# Reading an interface: a minibinder against FlgN

Our target is the flagellar protein FlgN from Eubacteriales: MQENIRELLDILAQMERVYTHILKLSKEKTDLVVAGKVAELENLVKLEQSLVMQIGRLEQQRGETIDKIARMFKVDKKELTLSNIMNLLGDEEQQRIKEYGEKMMNTLEQLKEVNDLNSKLIKQALEYVNFSLNLITSASVPGNTYENKGNIKGAKSEKNLFDVKL

Our starting binder, 68 residues long: EDEEEEEEELEEELEEAIKYIKFLQEFIKPQKKKVKFDDGDPIQIEVFEQFKEQQILYVKLLLKLYKL

Predicted structure:
């Protein structure tokens, strides 16, 4: 029991550190999108992917450790919570879990806000690029400048760009 | 030749993006079924949803920039 709980607390600490790193990257992502630094943005996104996938591995390990703890207590995994585990521990461990919870919630809430901003900025950049492409395409095709307002191919053109054969 | 190389690079980026998006979705899907273990779990799911949606937008942006 105490060994499995130590393992759980170690996993939680690792998750908090990785999320803190992800938050730092997400704030840097904002700056790169605004500045239009595409090459640096691509490199940052690759690092972000590896860190987010590391959270996935830690969550899998957390689930396995929770299963072990649930078997030890002979309870349904669905009834086991971090608060329940915390109440079984001494004052020092309870304080560490409270500090983890506060840091994690603060980090996740900030990450949620930064991600919301980044998604809006990337969407705006995409809309700007789409507008510029449509303007260039319309100038090159005589029918698009005056006569083809009813031509639905504009919407299909965006789809066709994803379907570039290629 | 240049078009073929660019298409191969684009296909590789799409494969990576699809793999990552699938990873995010496979993380999200079972978490929606689980009873909350930690108070942060619902927010974590929201953050992964955001990364999934953001990755889709980012891939669309890269594809259009690549053609520009």
């Amino acid at each position: 029991m105490q060994e499995n709980i130590r393992e759980l607390l170690d996993i939680l600490a690792q998750m908090e550190r990785v999320y803190t790193h992800i938050l730092k990257l997400s704030k840097e992502k904002t700056d790169l999108v605004v500045a239009g630094k595409v090459a640096e943005l691509e490199n940052l996104v690759k690092l972000e992917q590896s860190l987010v996938m590391q959270i996935g591995r830690l969550e899998q390990q957390r689930g396995e450790t929770i299963d072990k703890i649930a078997r030890m207590f002979k309870v349904d995994k669905k009834e086991l919570t971090l608060s329940n585990i915390m109440n079984l521990l001494g004052d020092e461990e309870q304080q560490r879990i409270k500090e983890y919870g506060e840091k994690m919630m603060n980090t996740l809430e900030q990450l949620k806000e930064v991600n919301d901003l980044n998604s809006k900025l990337i969407k705006q950049a995409l809309e700007y690029v789409n507008f510029s492409l449509n303007l260039i395409t319309s100038a090159s095709v005589p029918g698009n400048t005056y006569e083809n307002k009813g031509n639905i191919k504009g919407a299909k053109s965006e789809k066709n760009l994803f379907d570039v054969k290629l | 030749e240049d078009e073929e190389e660019e298409e191969e690079e684009l296909e590789e980026e799409l494969e990576e993006a699809i793999k990552y998006i699938k990873f995010l979705q496979e993380f999200i899907k079972p978490q929606k079924k689980k009873v909350k273990f930690d108070d942060g779990d619902p927010i974590q799911i929201e953050v992964f949803e955001q990364f999934k949606e953001q990755q889709i937008l980012y891939v669309k942006l890269l594809l259009k920039l690549y053609k520009l």

The site is largely helical. The binder's second helix runs from target M105 to L133, past both hydrophobic and polar side chains. Its first helix covers target Q49 to E59, and the connecting loop reaches target L80 to I85. Every structure and outcome here is computed by prediction, and no binding has been measured. Each mutant is made from the working design, our best so far, and compared with it. All mutations are in the binder.

## 1. D41→E, Y58→K, K60→R

D41 forms a salt bridge with target R62, Y58 rests on target L41 and V45, and K60 touches target L126. The predicted verdict is a large loss.

E41 keeps the bridge and R60 keeps its contact, but K58 shifts to target E42. Taking an aromatic ring off a hydrophobic patch is the likeliest cost.

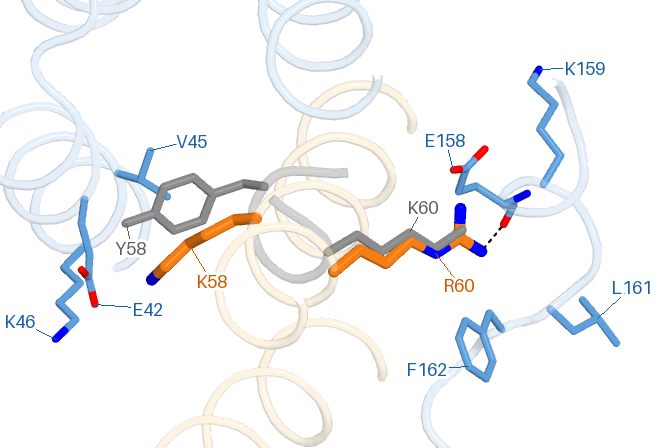
Y58→K and K60→R near target E42, V45 and K46, with old side chains gray, new ones orange and target residues blue. In every panel, a dashed line is a polar contact in that particular model; the text follows the consensus of the predictions, so the two can differ.

## 2. D39→Q, Q54→K, L57→F

D39 grazes target M105. Q54 hydrogen-bonds to target K29, S119 and the N115 backbone, and L57 lies against target S119 and K123. With these mutations, we expect a far less stable complex.

No reliable binding pose emerges. Lysine could be repelled by target K29, and phenylalanine may need more room than leucine.

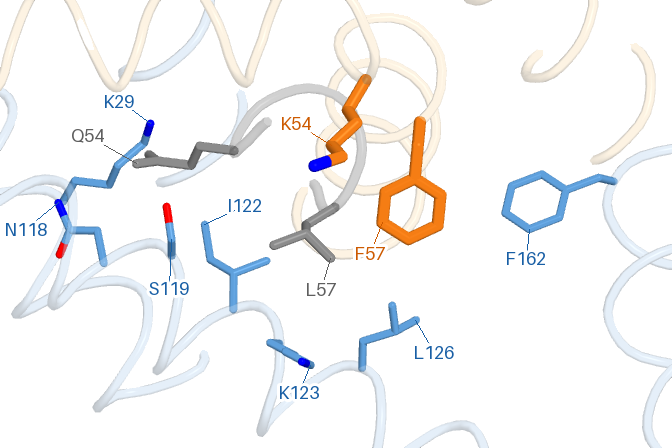
Q54→K and L57→F, laid onto the working design's pose, near target K29, S119 and K123.

## 3. Q50→W, L57→Y, K67→L

Q50 hydrogen-bonds to the backbone of target K112, L57 meets target S119 and K123, and K67 has no steady partner. Predicted affinity falls far below the working design's.

Again the binder's placement is uncertain. Tryptophan may be too bulky for glutamine's polar niche, and position 57 has received another ring.

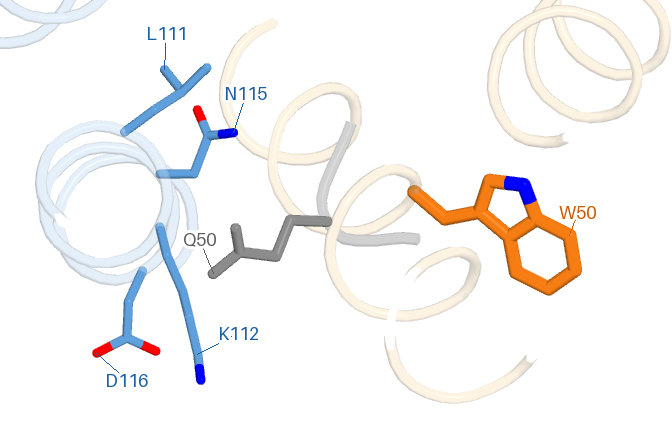
Q50→W, superimposed on the working design's pose, beside target K112 and N115.

## 4. E7→Y, Q44→S, F48→Y

E7 makes no lasting contact. Q44 hydrogen-bonds to target Y19 and E59, and F48 covers target V52 and I55. This form is modelled to grip less tightly.

Y7 stays unengaged. The short S44 gives up glutamine's bonds and touches target L108, while the Y48 hydroxyl takes over both partners. Apparently, recovering the bonds from another position does not make up for the glutamine.

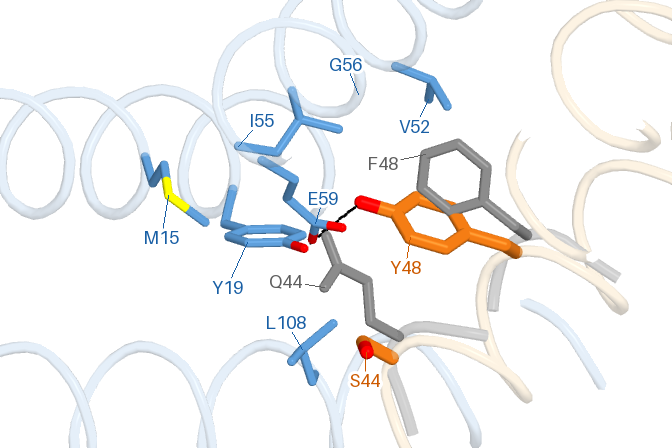
F48→Y and Q44→S among target Y19, I55, E59 and L108.

## 5. D41→I, F51→Y, Q54→N

D41 pairs with target R62, F51 nestles among target I22, E48, V52, L111 and N115, and Q54 reaches target K29. The computed outcome is a greatly destabilized complex.

I41 cannot form the salt bridge, and the shorter N54 loses target K29. Y51 bonds to target S26 but leaves V52 and L111. The lost polar links may matter, though we cannot separate these effects.

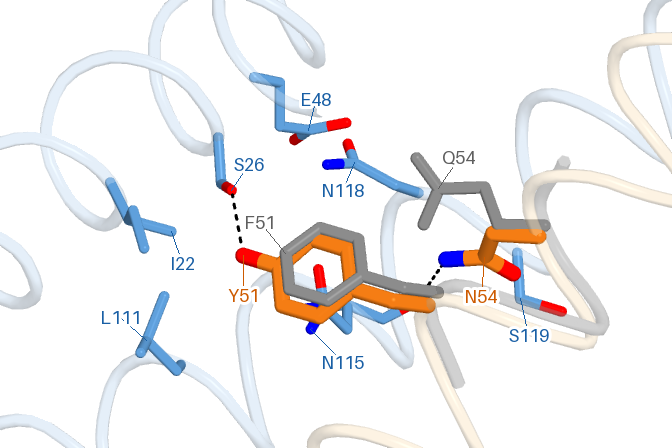
F51→Y and Q54→N near target I22, S26, N115 and S119.

## 6. F23→H, F37→M, K67→F

F23 lies over target V52, M53 and G56, and K67 is free. F37 fills a pocket of target L8, I66, L80, T81, L82 and I85, its backbone bonding to that of L82. The prediction is a heavy loss.

The mutant finds no dependable pose. Polar histidine and flexible methionine are probably poor substitutes for phenylalanine at these hydrophobic sites.

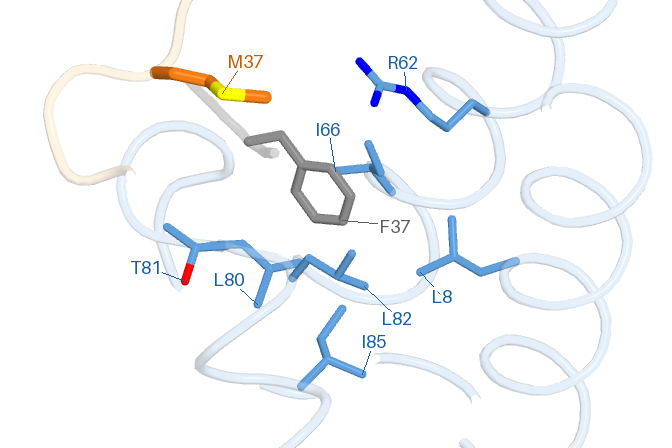
F37→M, placed on the working design's pose, among target L8, I66, L82 and I85.

## 7. Y20→S, I43→V, K60→V

Y20 spans target Q49, V52 and M53. I43 touches target M105, L108 and E109, and K60 touches target L126. Given these mutations, the complex is predicted to be less stable.

Both valines keep their partners, whereas S20 retains only target Q49. Losing the ring's cover over the hydrophobic pair is the plausible cause.

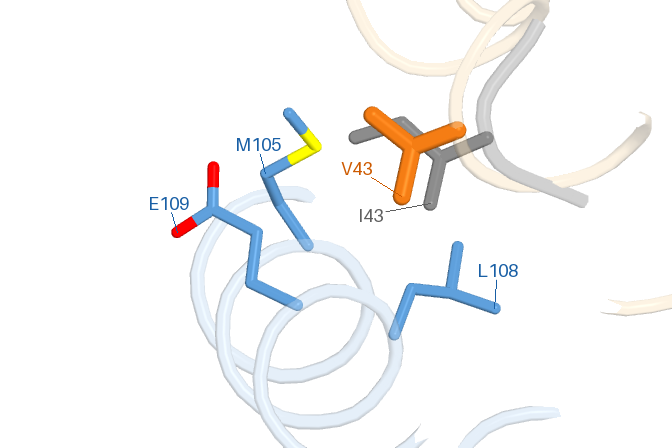
I43→V against target M105, L108 and E109.

## 8. K36→Q, D38→I, L57→H

K36 brushes target T81, D38 brushes target R62 and L82, and L57 sits on target S119 and K123. We expect a steep drop in affinity.

There is no trustworthy pose to inspect. Every ring tried at 57 has accompanied this result, suggesting limited room, although losing aspartate near target R62 could also hurt.

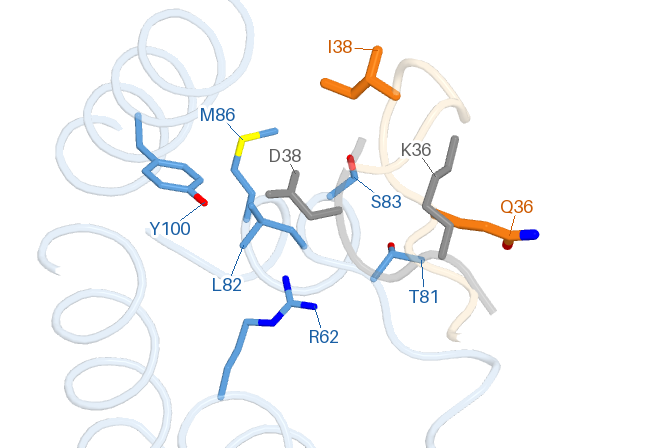
D38→I and K36→Q, overlaid on the working design's pose, near target R62, T81 and L82.

## 9. V47→I, K64→A, K67→L

V47 touches target L111 and K112. K64 lies along target L126 and L133 and hydrogen-bonds to N130, while K67 lacks a partner. The predicted grip is tighter, and this becomes the working design.

I47 extends to target L108. A64 gives up the hydrogen bond and settles on target V129, and L67 picks up target L133. Better hydrophobic packing probably explains the gain, though no mutation earns it alone. K67→L also appeared in mutant 3, where its companions now look more suspect.

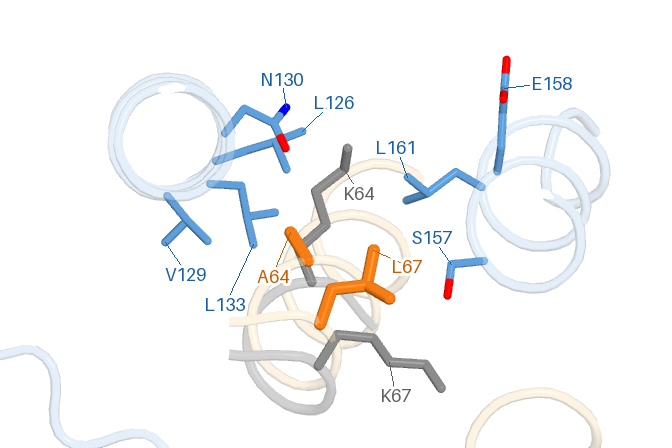
K64→A and K67→L beside target L126, V129, N130 and L133.

## 10. F51→Y, Y58→F, K60→Q

F51 occupies the pocket by target I22 and L111, Y58 rests on target L41, E42 and V45, and K60 touches target L126. The computed stability is about unchanged, so we keep the working design.

Y51 trades target I22 and L111 for hydrogen bonds to S26 and N115, perhaps an even exchange. F58 and Q60 keep their contacts, suggesting that neither the hydroxyl at 58 nor the positive charge at 60 is essential.

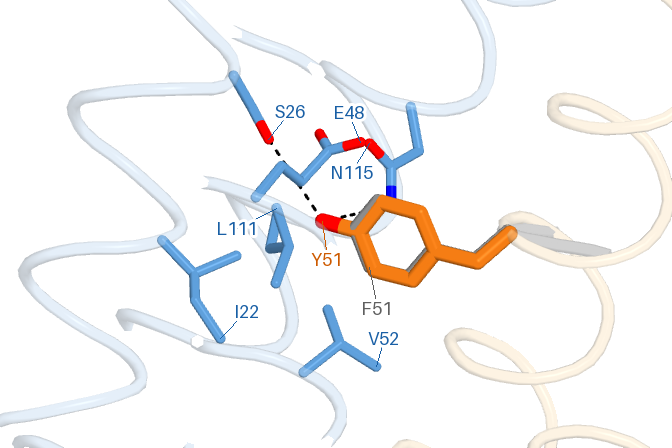
F51→Y among target I22, S26, L111 and N115.

## 11. F37→L, F51→L, K60→D

F37 fills the pocket around target L82, F51 the one around target L111, and K60 lies on target L126. The predicted verdict is a severe loss.

The pose is unresolved. Leucine is hydrophobic but probably fills these pockets less well than a ring. Aspartate, short and charged, may also suit target L126 poorly.

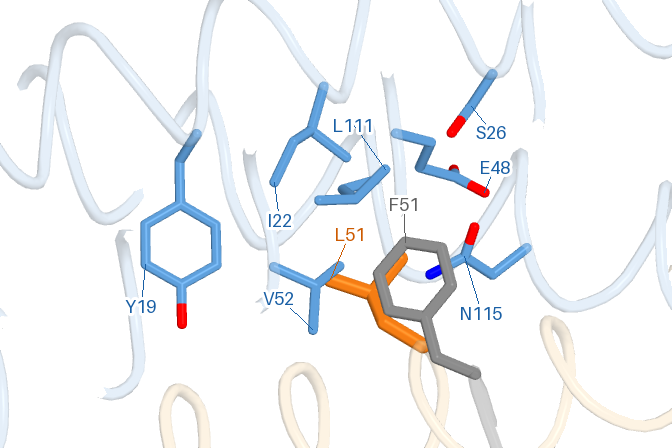
F51→L with target I22, V52, L111 and N115.

## 12. L14→M, Q50→R, L67→F

L14 has no regular contact, Q50 bonds to the target K112 backbone, and L67 touches target L133. With these changes, the modelled complex is much less stable.

No convincing pose appears. Arginine brings positive charge beside target K112 and, like tryptophan earlier, outgrows the glutamine. F67 may contribute too.

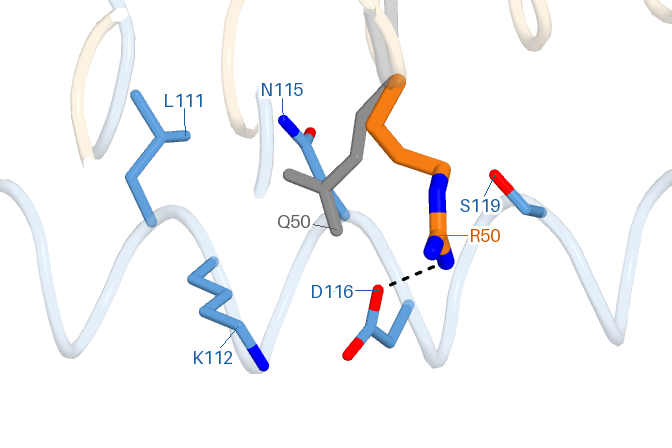
Q50→R near target K112, N115 and D116.

## 13. F37→K, I43→A, V59→A

F37 sits in its hydrophobic pocket, I43 touches target M105 and L108, and V59 just skims target V164. Expected affinity lands far below the working design's.

Once more, replacing F37 accompanies an uncertain pose. Lysine would put a charge among hydrophobic side chains, and alanine at 43 probably leaves a gap.

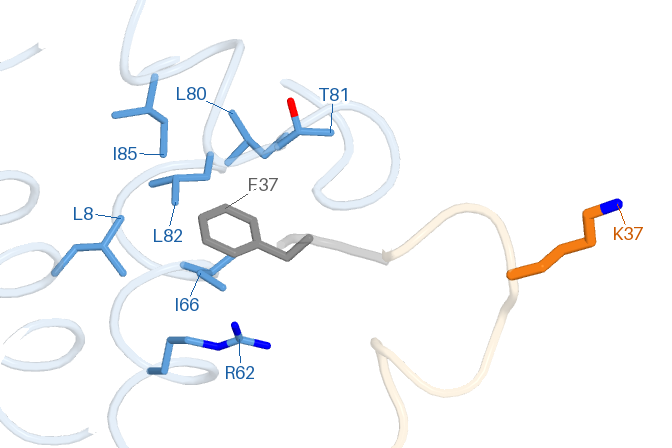
F37→K, set onto the working design's pose, among target L8, I66, L82 and I85.

## 14. V35→P, Q54→E, L62→V

V35 touches target K78, Q54 hydrogen-bonds to target K29 and S119, and L62 touches target E42. This form is predicted to hold more tightly and becomes the working design.

E54 makes a salt bridge with target K29, which plausibly outweighs the nearby negative charge of target E48. P35 keeps its contact and may stiffen the loop, while V62 no longer reaches the target.

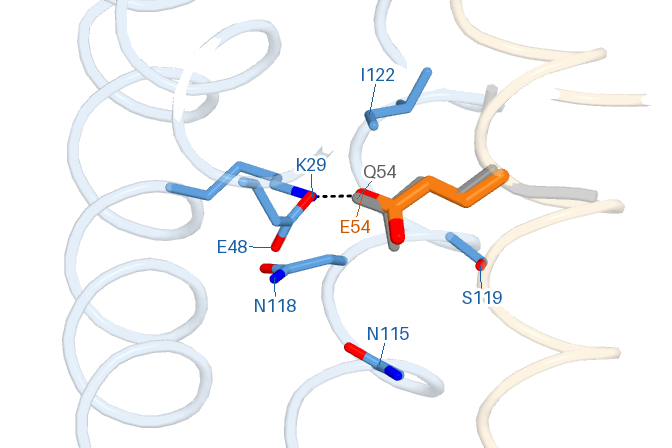
Q54→E near target K29, E48, S119 and I122.

## 15. F51→Y, Y58→F, L61→Y

F51 sits by target I22 and L111, Y58 on target L41 and V45, and L61 on target A125 and L126. The computed outcome is strong destabilization.

We get no reliable pose. The first two mutations were tolerated in mutant 10, so suspicion falls on tyrosine crowding position 61. However, the working design has changed since then, so this is not a clean test.

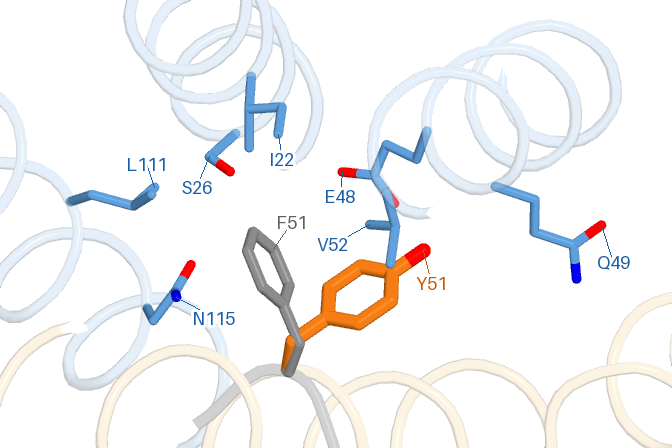
F51→Y surrounded by target I22, S26, E48 and N115.

## 16. E6→K, P35→G, E54→Q

E6 has no steady partner, P35 touches target K78, and E54 pairs with target K29. The predicted verdict is a loss.

K6 stays free, and Q54 returns to hydrogen bonds with target K29 and S119. G35 loses its contact, and a bond from binder D38 to target Y100 disappears. This fits a benefit from the salt bridge, a firmer loop, or both.

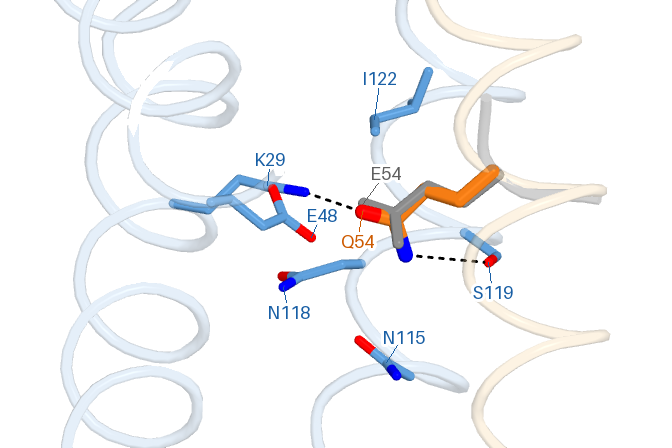
E54→Q beside target K29, E48 and S119.

## 17. D2→A, Q31→K, Y66→F

D2 and Y66 make no sustained contact, and Q31 grazes target E59. With these mutations, we expect a far less stable complex.

A2 and K31 hold no partner, and F66 only brushes target E42. In the loop, P35 loses target K78 and D38 loses target Y100. The contacts do not readily explain so large a drop.

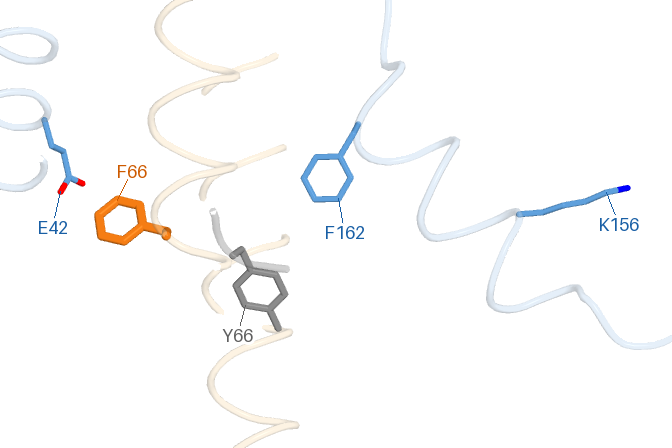
Y66→F near target E42, K156 and F162.

## What FlgN asks of a binder

The best design overall is mutant 14, carrying V35→P, V47→I, Q54→E, L62→V, K64→A and K67→L. It has a confidently modelled interface and is predicted to bind better than the start.

Its sequence: EDEEEEEEELEEELEEAIKYIKFLQEFIKPQKKKPKFDDGDPIQIEIFEQFKEEQILYVKLVLALYLL

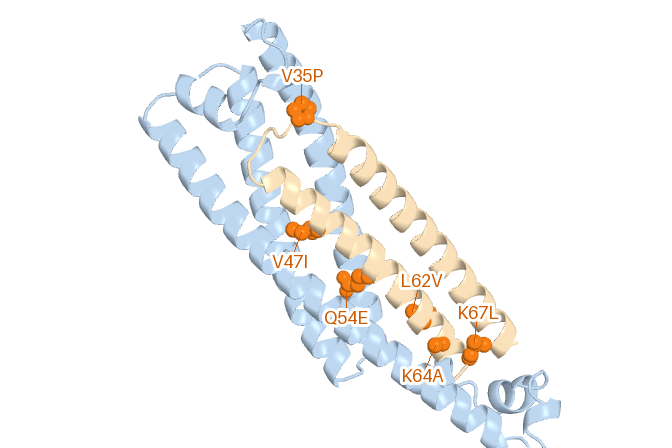
The final complex, with the target pale blue, the binder pale orange and side chains that differ from the start as orange spheres.

Because mutations came in groups, each preference is an inference. The predictions favor aromatic anchors: phenylalanine at binder position 37 in the pocket around target L82, phenylalanine or possibly tyrosine at 51, a ring at 58 over target L41 and V45, and Y20 and F23 over target V52 and M53.

Along the second helix, they favor aliphatic side chains: isoleucine at 43 and 47 by target L108, leucine at 57 and 61, and alanine at 64 with leucine at 67 against target V129 and L133. Proline appears to suit the loop at 35.

The favored polar residues match specific partners: an acid at 41 for target R62, glutamate at 54 for target K29, and glutamines at 44 and 50 for target Y19 and the K112 backbone.

The predictions argue against replacing F37, putting rings at 57 or 61, enlarging Q50, and placing positive charge opposite target K29 or K112.